# Side-chain substitutions in a minibinder against a TetR/AcrR ligand-binding domain

Target sequence: MVLYAAVGELAAKNVGAFNLDGVAARAGVDVLTIKQLWANAPELFTAALLAFAKKYMPIPDTGTLRGDMLQFAKSYALCFNSPIGRRLLDTLIVKPEDWDVAGSREHFLAGRREALTGMVRRGIERGECSEDTDPVLLIDMLCSCLGTPLLFYDLPVTDEHCEYVVDLMLNGVRRR

Starting minibinder sequence: SNFEKHFKKLVKALEKRDVNDVTLALMYIKDDSSDDEFKKAVKKTKDKAKADGGDEKSKEILKSAEFVEKNN

Here is the predicted structure of the unmutated complex.
Amino acid sequence: MVLYAAVGELAAKNVGAFNLDGVAARAGVDVLTIKQLWANAPELFTAALLAFAKKYMPIPDTGTLRGDMLQFAKSYALCFNSPIGRRLLDTLIVKPEDWDVAGSREHFLAGRREALTGMVRRGIERGECSEDTDPVLLIDMLCSCLGTPLLFYDLPVTDEHCEYVVDLMLNGVRRR
Amino acid sequence: SNFEKHFKKLVKALEKRDVNDVTLALMYIKDDSSDDEFKKAVKKTKDKAKADGGDEKSKEILKSAEFVEKNN
């Protein structure tokens, strides 16, 4: 499976070293086979990250904002507490200088961020938080609070941390 | 079989103590094999990590198995 090999290549190397030949070698297939499905490295990069995120960090729809945010936070923790997930996170936070996948990285991150706001927008529609709630800012705060232990302190994200952060944020936006 | 192919890759990755390749092999096995075959692969992984002791690579291999086991 080429997409898992692409994830492995991203986890083993920085984003600037990502190329079709490296993925083909890891997958044990001819690079021409890969080029028939994905025209270039940016396309394969995007496909691999979308498939990985859909499988390992799906966007929840539990019927409540708290349920959605907590389930997402726990999936985030499970993924990025793992070695492969952490290496993917490290790879994605590095701003590329001049390489083919720079635009695809930014597009993937922006699209993922926007998709996650669906949880907040549904919560607003259900009256679970203020109509003044900024969905993008709430998602940014959630991801930043969850990511800080991993990125700056080499600490795992615990279930207790996930619950505390989600409840603190929801108390801040609760409809009055 | 697809299981035998991926299980051979898992064993090689465990011998090299290559955390990423262990994770990938387990992901392939989970997708392409029976639940019993996947449980066998997870047990092999955890047993090897325990036999290697409690160093950081062994902990990472155990975390990798837990990640794949708990997801899909």

The target was the C-terminal ligand-binding domain-containing protein of a TetR/AcrR family transcriptional regulator from Mycobacteriaceae. The site was largely helical, with a hydrophobic surface formed by target Y4, F52, Y56, L78, C79, P83 and I84, and positive charges at R26, K55 and R87. The 72-residue binder met it mainly through helices 2 and 4.

All structures and outcomes described here were computed, and none was measured experimentally. Each trial was compared with the baseline, the best design up to that point.

## The target's N-terminus and the face of helix 4

Trial 1 combined H6F in helix 1, Y28D in helix 2 and S64G in helix 4, and the variant's predicted affinity was higher than that of the starting design. F6 settled against target M1, whereas histidine had had no stable partner. Y28 had rested on target M1 and Y4 and hydrogen-bonded to the backbone of M1 and A5; D28 only grazed M1 and Y4. Position 64 remained at the fringe of target P83. Elsewhere, binder N20 exchanged its hydrogen bond to target R87 for one to the I84 backbone. The new hydrophobic contact may have helped, but no substitution could be credited individually. All three were carried forward.

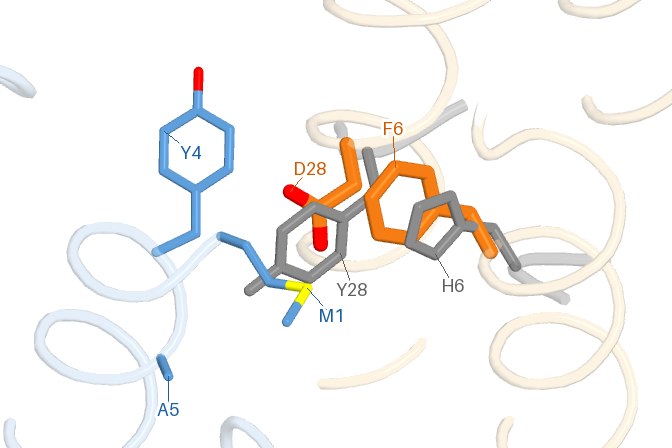
Y28D and H6F near target M1, Y4 and A5, with old side chains gray, new ones orange and target residues blue. The close-ups each come from a single predicted structure, whose polar contacts are dashed; only those that persist from model to model count as bonds in the text.

Trial 2 introduced K63W in helix 4, and the variant was predicted to bind less tightly than the baseline. The lysine had lain against target P83, but the tryptophan met N81 instead, and binder T23 lost touch with target I84. The bulky ring probably fitted this edge less well than a flexible chain, and K63 was retained.

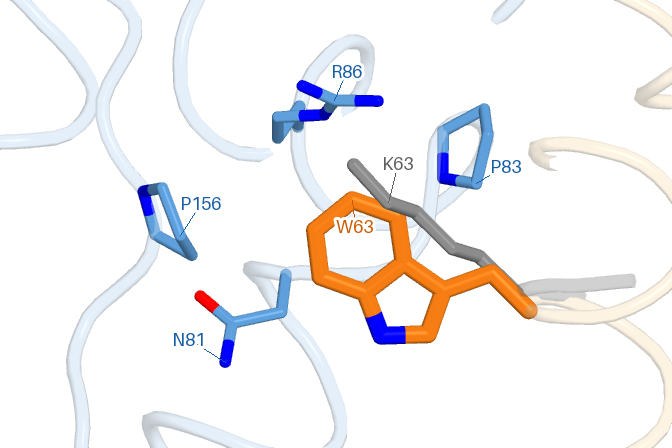
K63W with target N81, P83, R86 and P156.

In trial 3, N20Y in helix 2 and F67Q in helix 4 together appeared to impair predicted binding severely. No reliable complex emerged, so the new contacts were unknown. N20 had bonded to the backbone of target I84, while F67 had lain among F52, Y56, L78, C79, S82 and I84. A polar amide would plausibly suit that hydrophobic hollow poorly, although the pair could not be separated. Neither was kept.

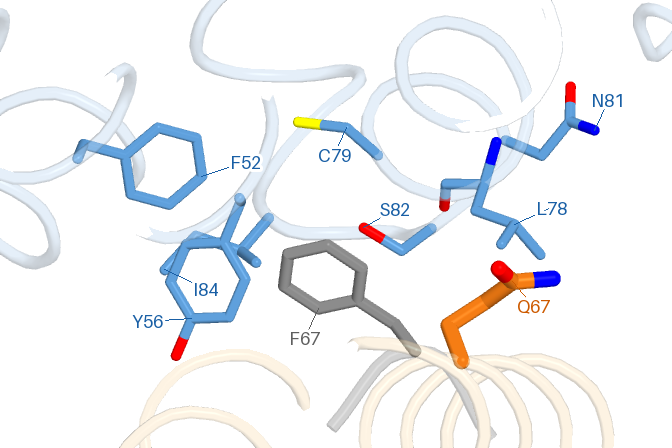
F67Q with target F52, Y56, L78, C79, S82 and I84.

## The binder's terminal loop and target Y56

In trial 4, the N71A variant showed better computed recognition of the target than the baseline. Both asparagine and alanine at this loop position rested on target Y56, so the contacts alone did not explain the gain. A methyl group may sit beside the ring without the cost of stripping water from an amide. A71 joined the baseline.

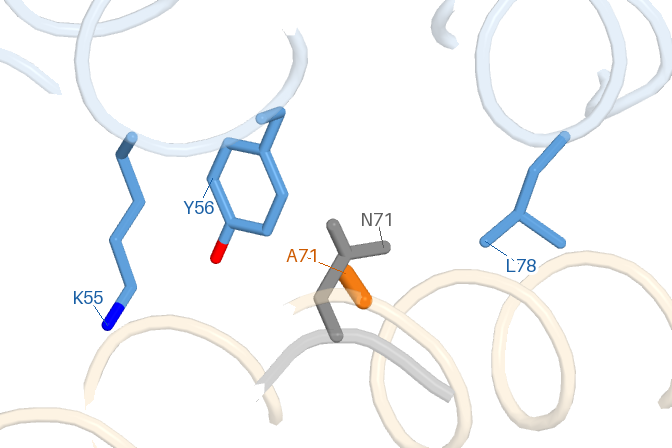
N71A with target K55, Y56 and L78.

In trial 5, A71E made for a worse binder in the prediction. Glutamate still touched target Y56 but formed no salt bridge with nearby K55. An unpaired charge probably suited the aromatic surface less well, and alanine stayed.

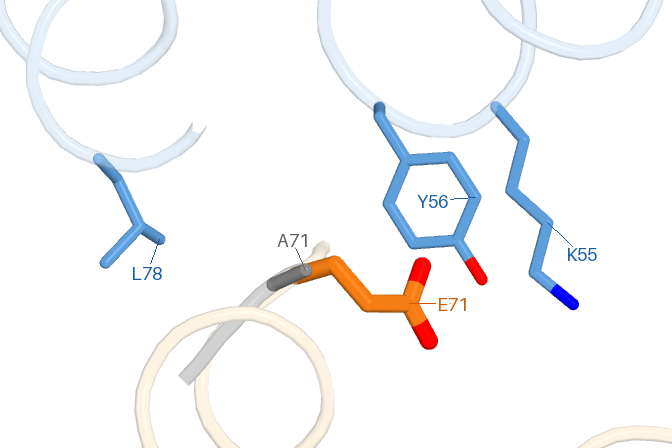
A71E with target K55, Y56 and L78.

Trial 6 combined D31E in helix 2, E60D in helix 4 and A71H in the loop, and modelled binding deteriorated relative to the baseline. The longer E31 preserved the salt bridge to target K55 but lost the aspartate's hydrogen bond and packing with Y4. D60 and H71 kept their predecessors' contacts with target P83 and Y56, respectively. Losing Y4 was a plausible cause, though not an isolated one, and the set was discarded.

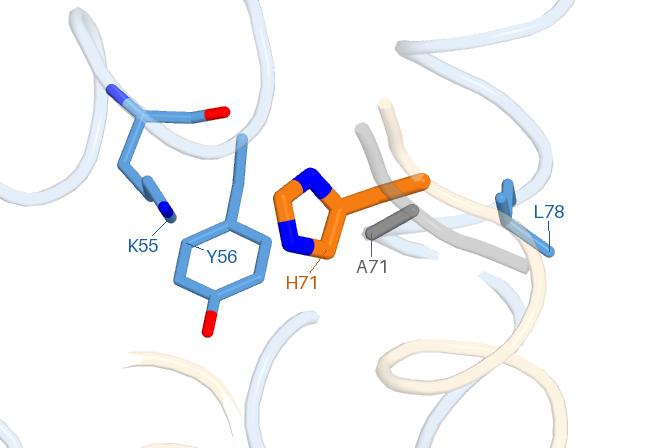
A71H with target K55, Y56 and L78.

## Around target P83, I84 and R87

Trial 7 paired T23I in helix 2 with E60D, and the expected affinity was lower than the baseline's. I23 reached target P83 as well as I84, which threonine had already touched, and D60 remained on P83. Binder N20, however, lost both its packing and its backbone hydrogen bond with target I84. The larger residue at 23 may have crowded this neighbour, but E60D could also have contributed. Neither was adopted.

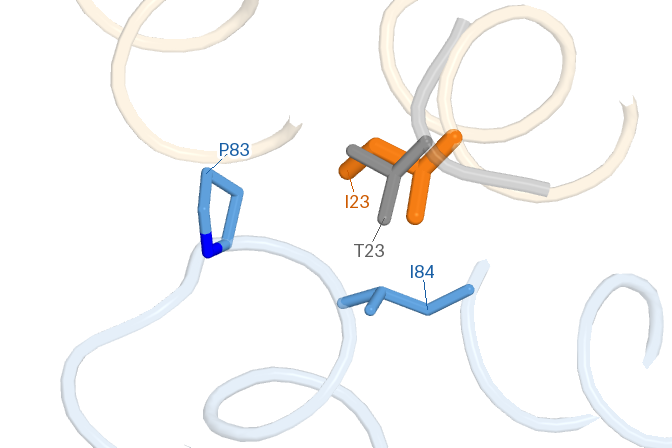
T23I with target P83 and I84.

In trial 8, N20D alone was predicted to give tighter binding than the baseline. Aspartate gave up the hydrogen bond to the target I84 backbone, stayed against that residue and formed a salt bridge with R87. Pairing with the arginine plausibly outweighed the losses, which included the contacts of binder M27 with target F52 and of binder F67 with target I84. D20 was carried forward.

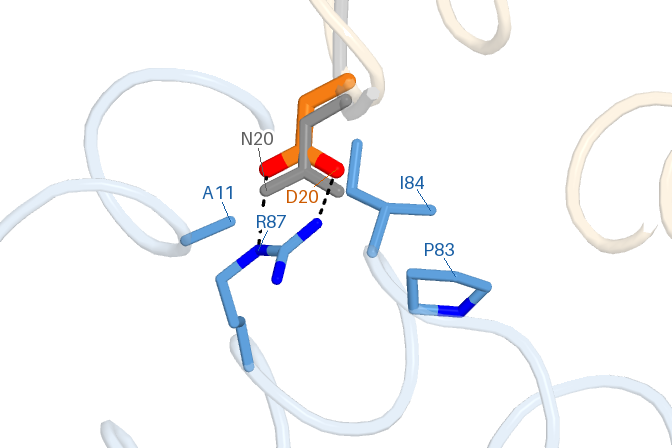
N20D with target A11, P83, I84 and R87.

Trial 9 placed E60P, K63Q and F67Q in helix 4, which appeared to weaken computed binding drastically. The variant could not be placed on the target with confidence. E60 and K63 had both rested on target P83, and F67 had occupied the hydrophobic hollow. Proline might have distorted the helix, and glutamine might have left the hollow poorly filled. The baseline stood.

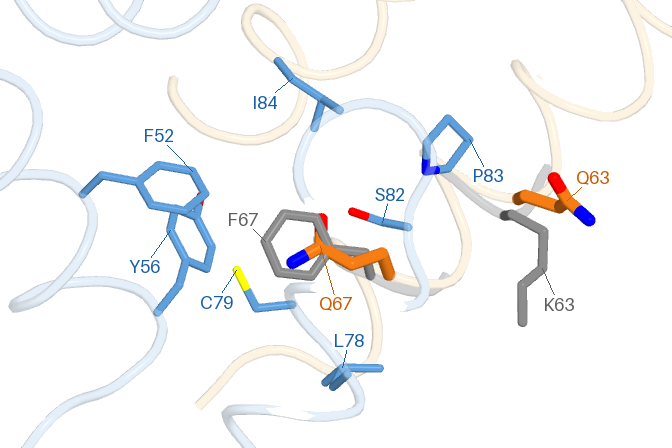
F67Q and K63Q with target F52, Y56, L78, C79, S82, P83 and I84.

In trial 10, with K40L in helix 3 and E69L in helix 4, predicted recognition was about equal to the baseline's. Neither position made lasting contact with the target before or after, so the leucines presumably had nothing to bury themselves against. They were not retained.

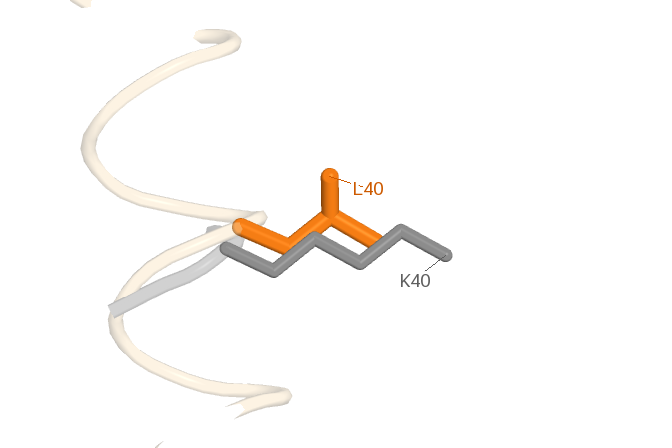
K40L, with no target residue close enough to be drawn.

In trial 11, T23A and G64D together made for a better binder in the model. A23 maintained the contact with target I84. Glycine had only brushed target P83, whereas D64 lay against P83 and I84 and hydrogen-bonded to the I84 backbone. Binder M27 regained target F52, binder F67 regained I84 and binder E60 bridged to R87, although binder V19 left P83. The helices may have seated more closely, and both substitutions entered the baseline.

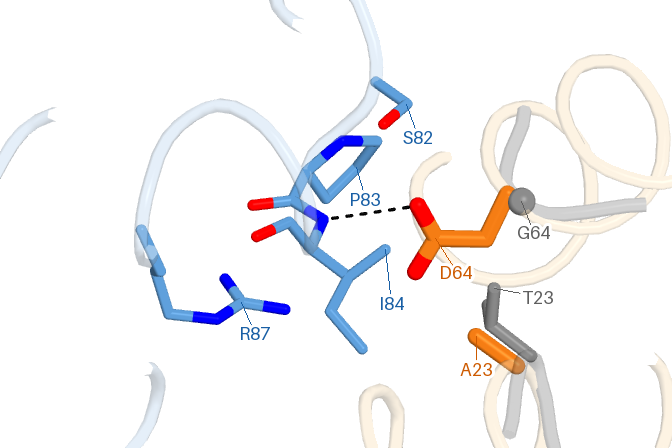
G64D and T23A with target S82, P83, I84 and R87.

Trial 12 introduced D64S, and modelled binding persisted almost unchanged. Serine lost the backbone hydrogen bond and made only glancing contact with target P83. The binder A23 contact with target I84 and the binder E60 bridge to R87 also disappeared, while binder V19 returned to P83. The aspartate's interactions therefore seemed dispensable, hinting that T23A had mattered in the preceding gain. D64 nevertheless remained.

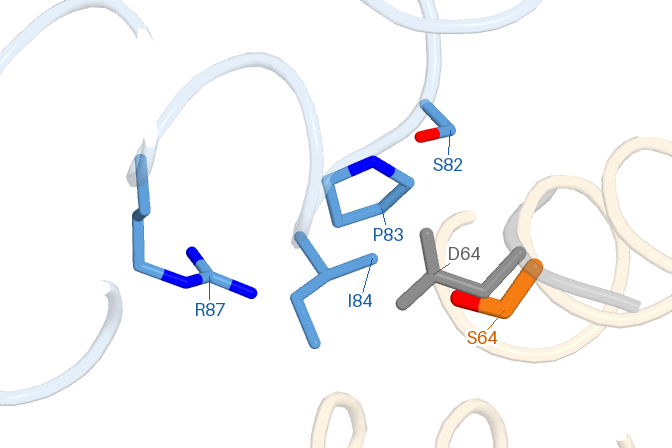
D64S with target S82, P83, I84 and R87.

## The hydrophobic hollow and its rim

Trial 13 combined E15K in helix 1 with E60P and F67Q, and predicted affinity was far lower than the baseline's. Again, no dependable pose was obtained. E15 had lain outside the interface, whereas E60 had engaged target P83 and R87, and F67 had filled the hollow. F67Q was common to all three such collapses so far, which implicated it, although it was never tested alone. The variant was dropped.

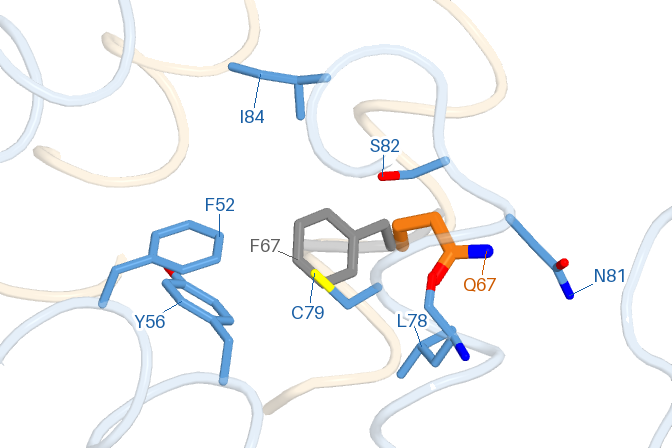
F67Q, laid onto the earlier design's pose, with target F52, Y56, L78, C79, S82 and I84.

In trial 14, the F67Y variant was expected to bind less tightly than the baseline. Tyrosine touched the same target residues as phenylalanine: Y56, L78, C79, S82 and I84. In helix 2, binder L24 shifted from target G8 to V7, and binder D28 met target Y4. The hydroxyl gained no hydrogen bond to the target and was probably costly to bury, so F67 was kept.

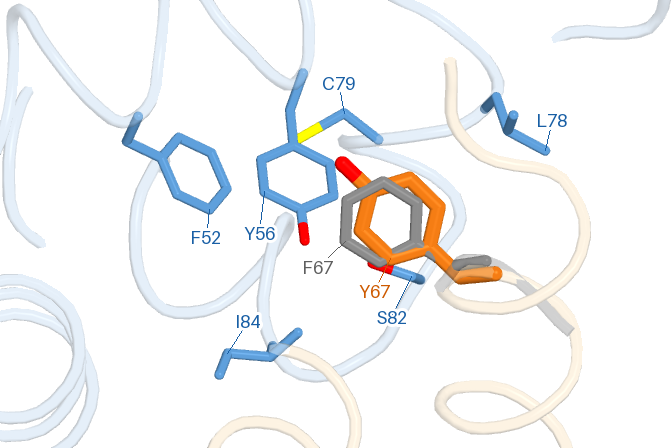
F67Y with target F52, Y56, L78, C79, S82 and I84.

In trial 15, D64L appeared to damage predicted binding greatly. Aspartate had fitted against target P83 and I84, but with leucine no credible complex was found. Because serine had been tolerated, the lost hydrogen bond was an unlikely explanation. More probably, a bulky nonpolar group could not be accommodated so near the target backbone. D64 stayed.

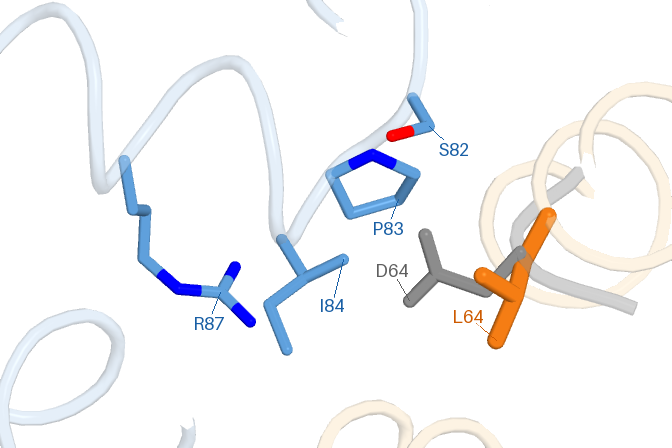
D64L with target S82, P83, I84 and R87.

In trial 16, the D20Y variant's computed recognition of the target roughly matched the baseline's. Tyrosine replaced the salt bridge with packing against target A11 and R87, while still touching I84. Binder E60 also lost its bridge to R87, and binder L24 and D28 picked up target V7 and Y4, respectively. The added packing may have offset the lost charge pairing, and this tolerance pointed further towards F67Q as the cause in trial 3. D20 was retained.

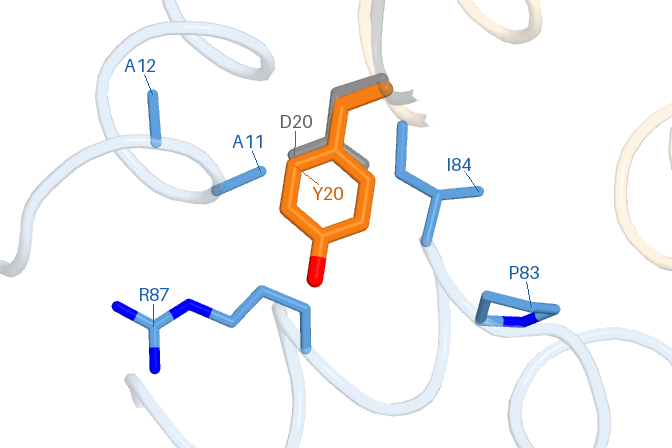
D20Y with target A11, A12, P83, I84 and R87.

## The interface as a whole

The best design came from trial 11 and carried H6F, N20D, T23A, Y28D, S64D and N71A. It was predicted to bind far better than the starting design, with a confidently modelled interface.

Final sequence: SNFEKFFKKLVKALEKRDVDDVALALMDIKDDSSDDEFKKAVKKTKDKAKADGGDEKSKEILKDAEFVEKAN

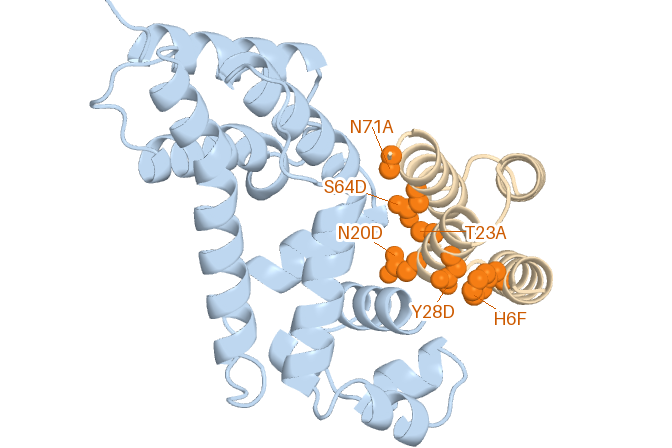
The final complex, with the target pale blue, the binder pale orange and the side chains that differ from the start as orange spheres.

The predictions favored a hydrophobic centre, with binder F67 in the hollow lined by target Y56, L78, C79 and I84. Binder L24 and M27 extended this surface towards target Y4, though neither was varied. Around the centre, the preferred side chains were compact: alanine at 71, aspartate or serine at 64 and, less certainly, alanine at 23.

At the rim, binder aspartates at 20, 21 and 31 paired with target R87, R26 and K55, respectively, although tyrosine served about as well at 20. Binder E60 and K63 covered target P83, and binder F6 and D28, introduced together, met target M1.

The predictions disfavored tyrosine at 67, leucine at 64, tryptophan at 63 and glutamate at 71. Glutamine at 67 and proline at 60 also seemed best avoided, though both were tested only in combinations. Leucines added away from the interface brought no predicted benefit.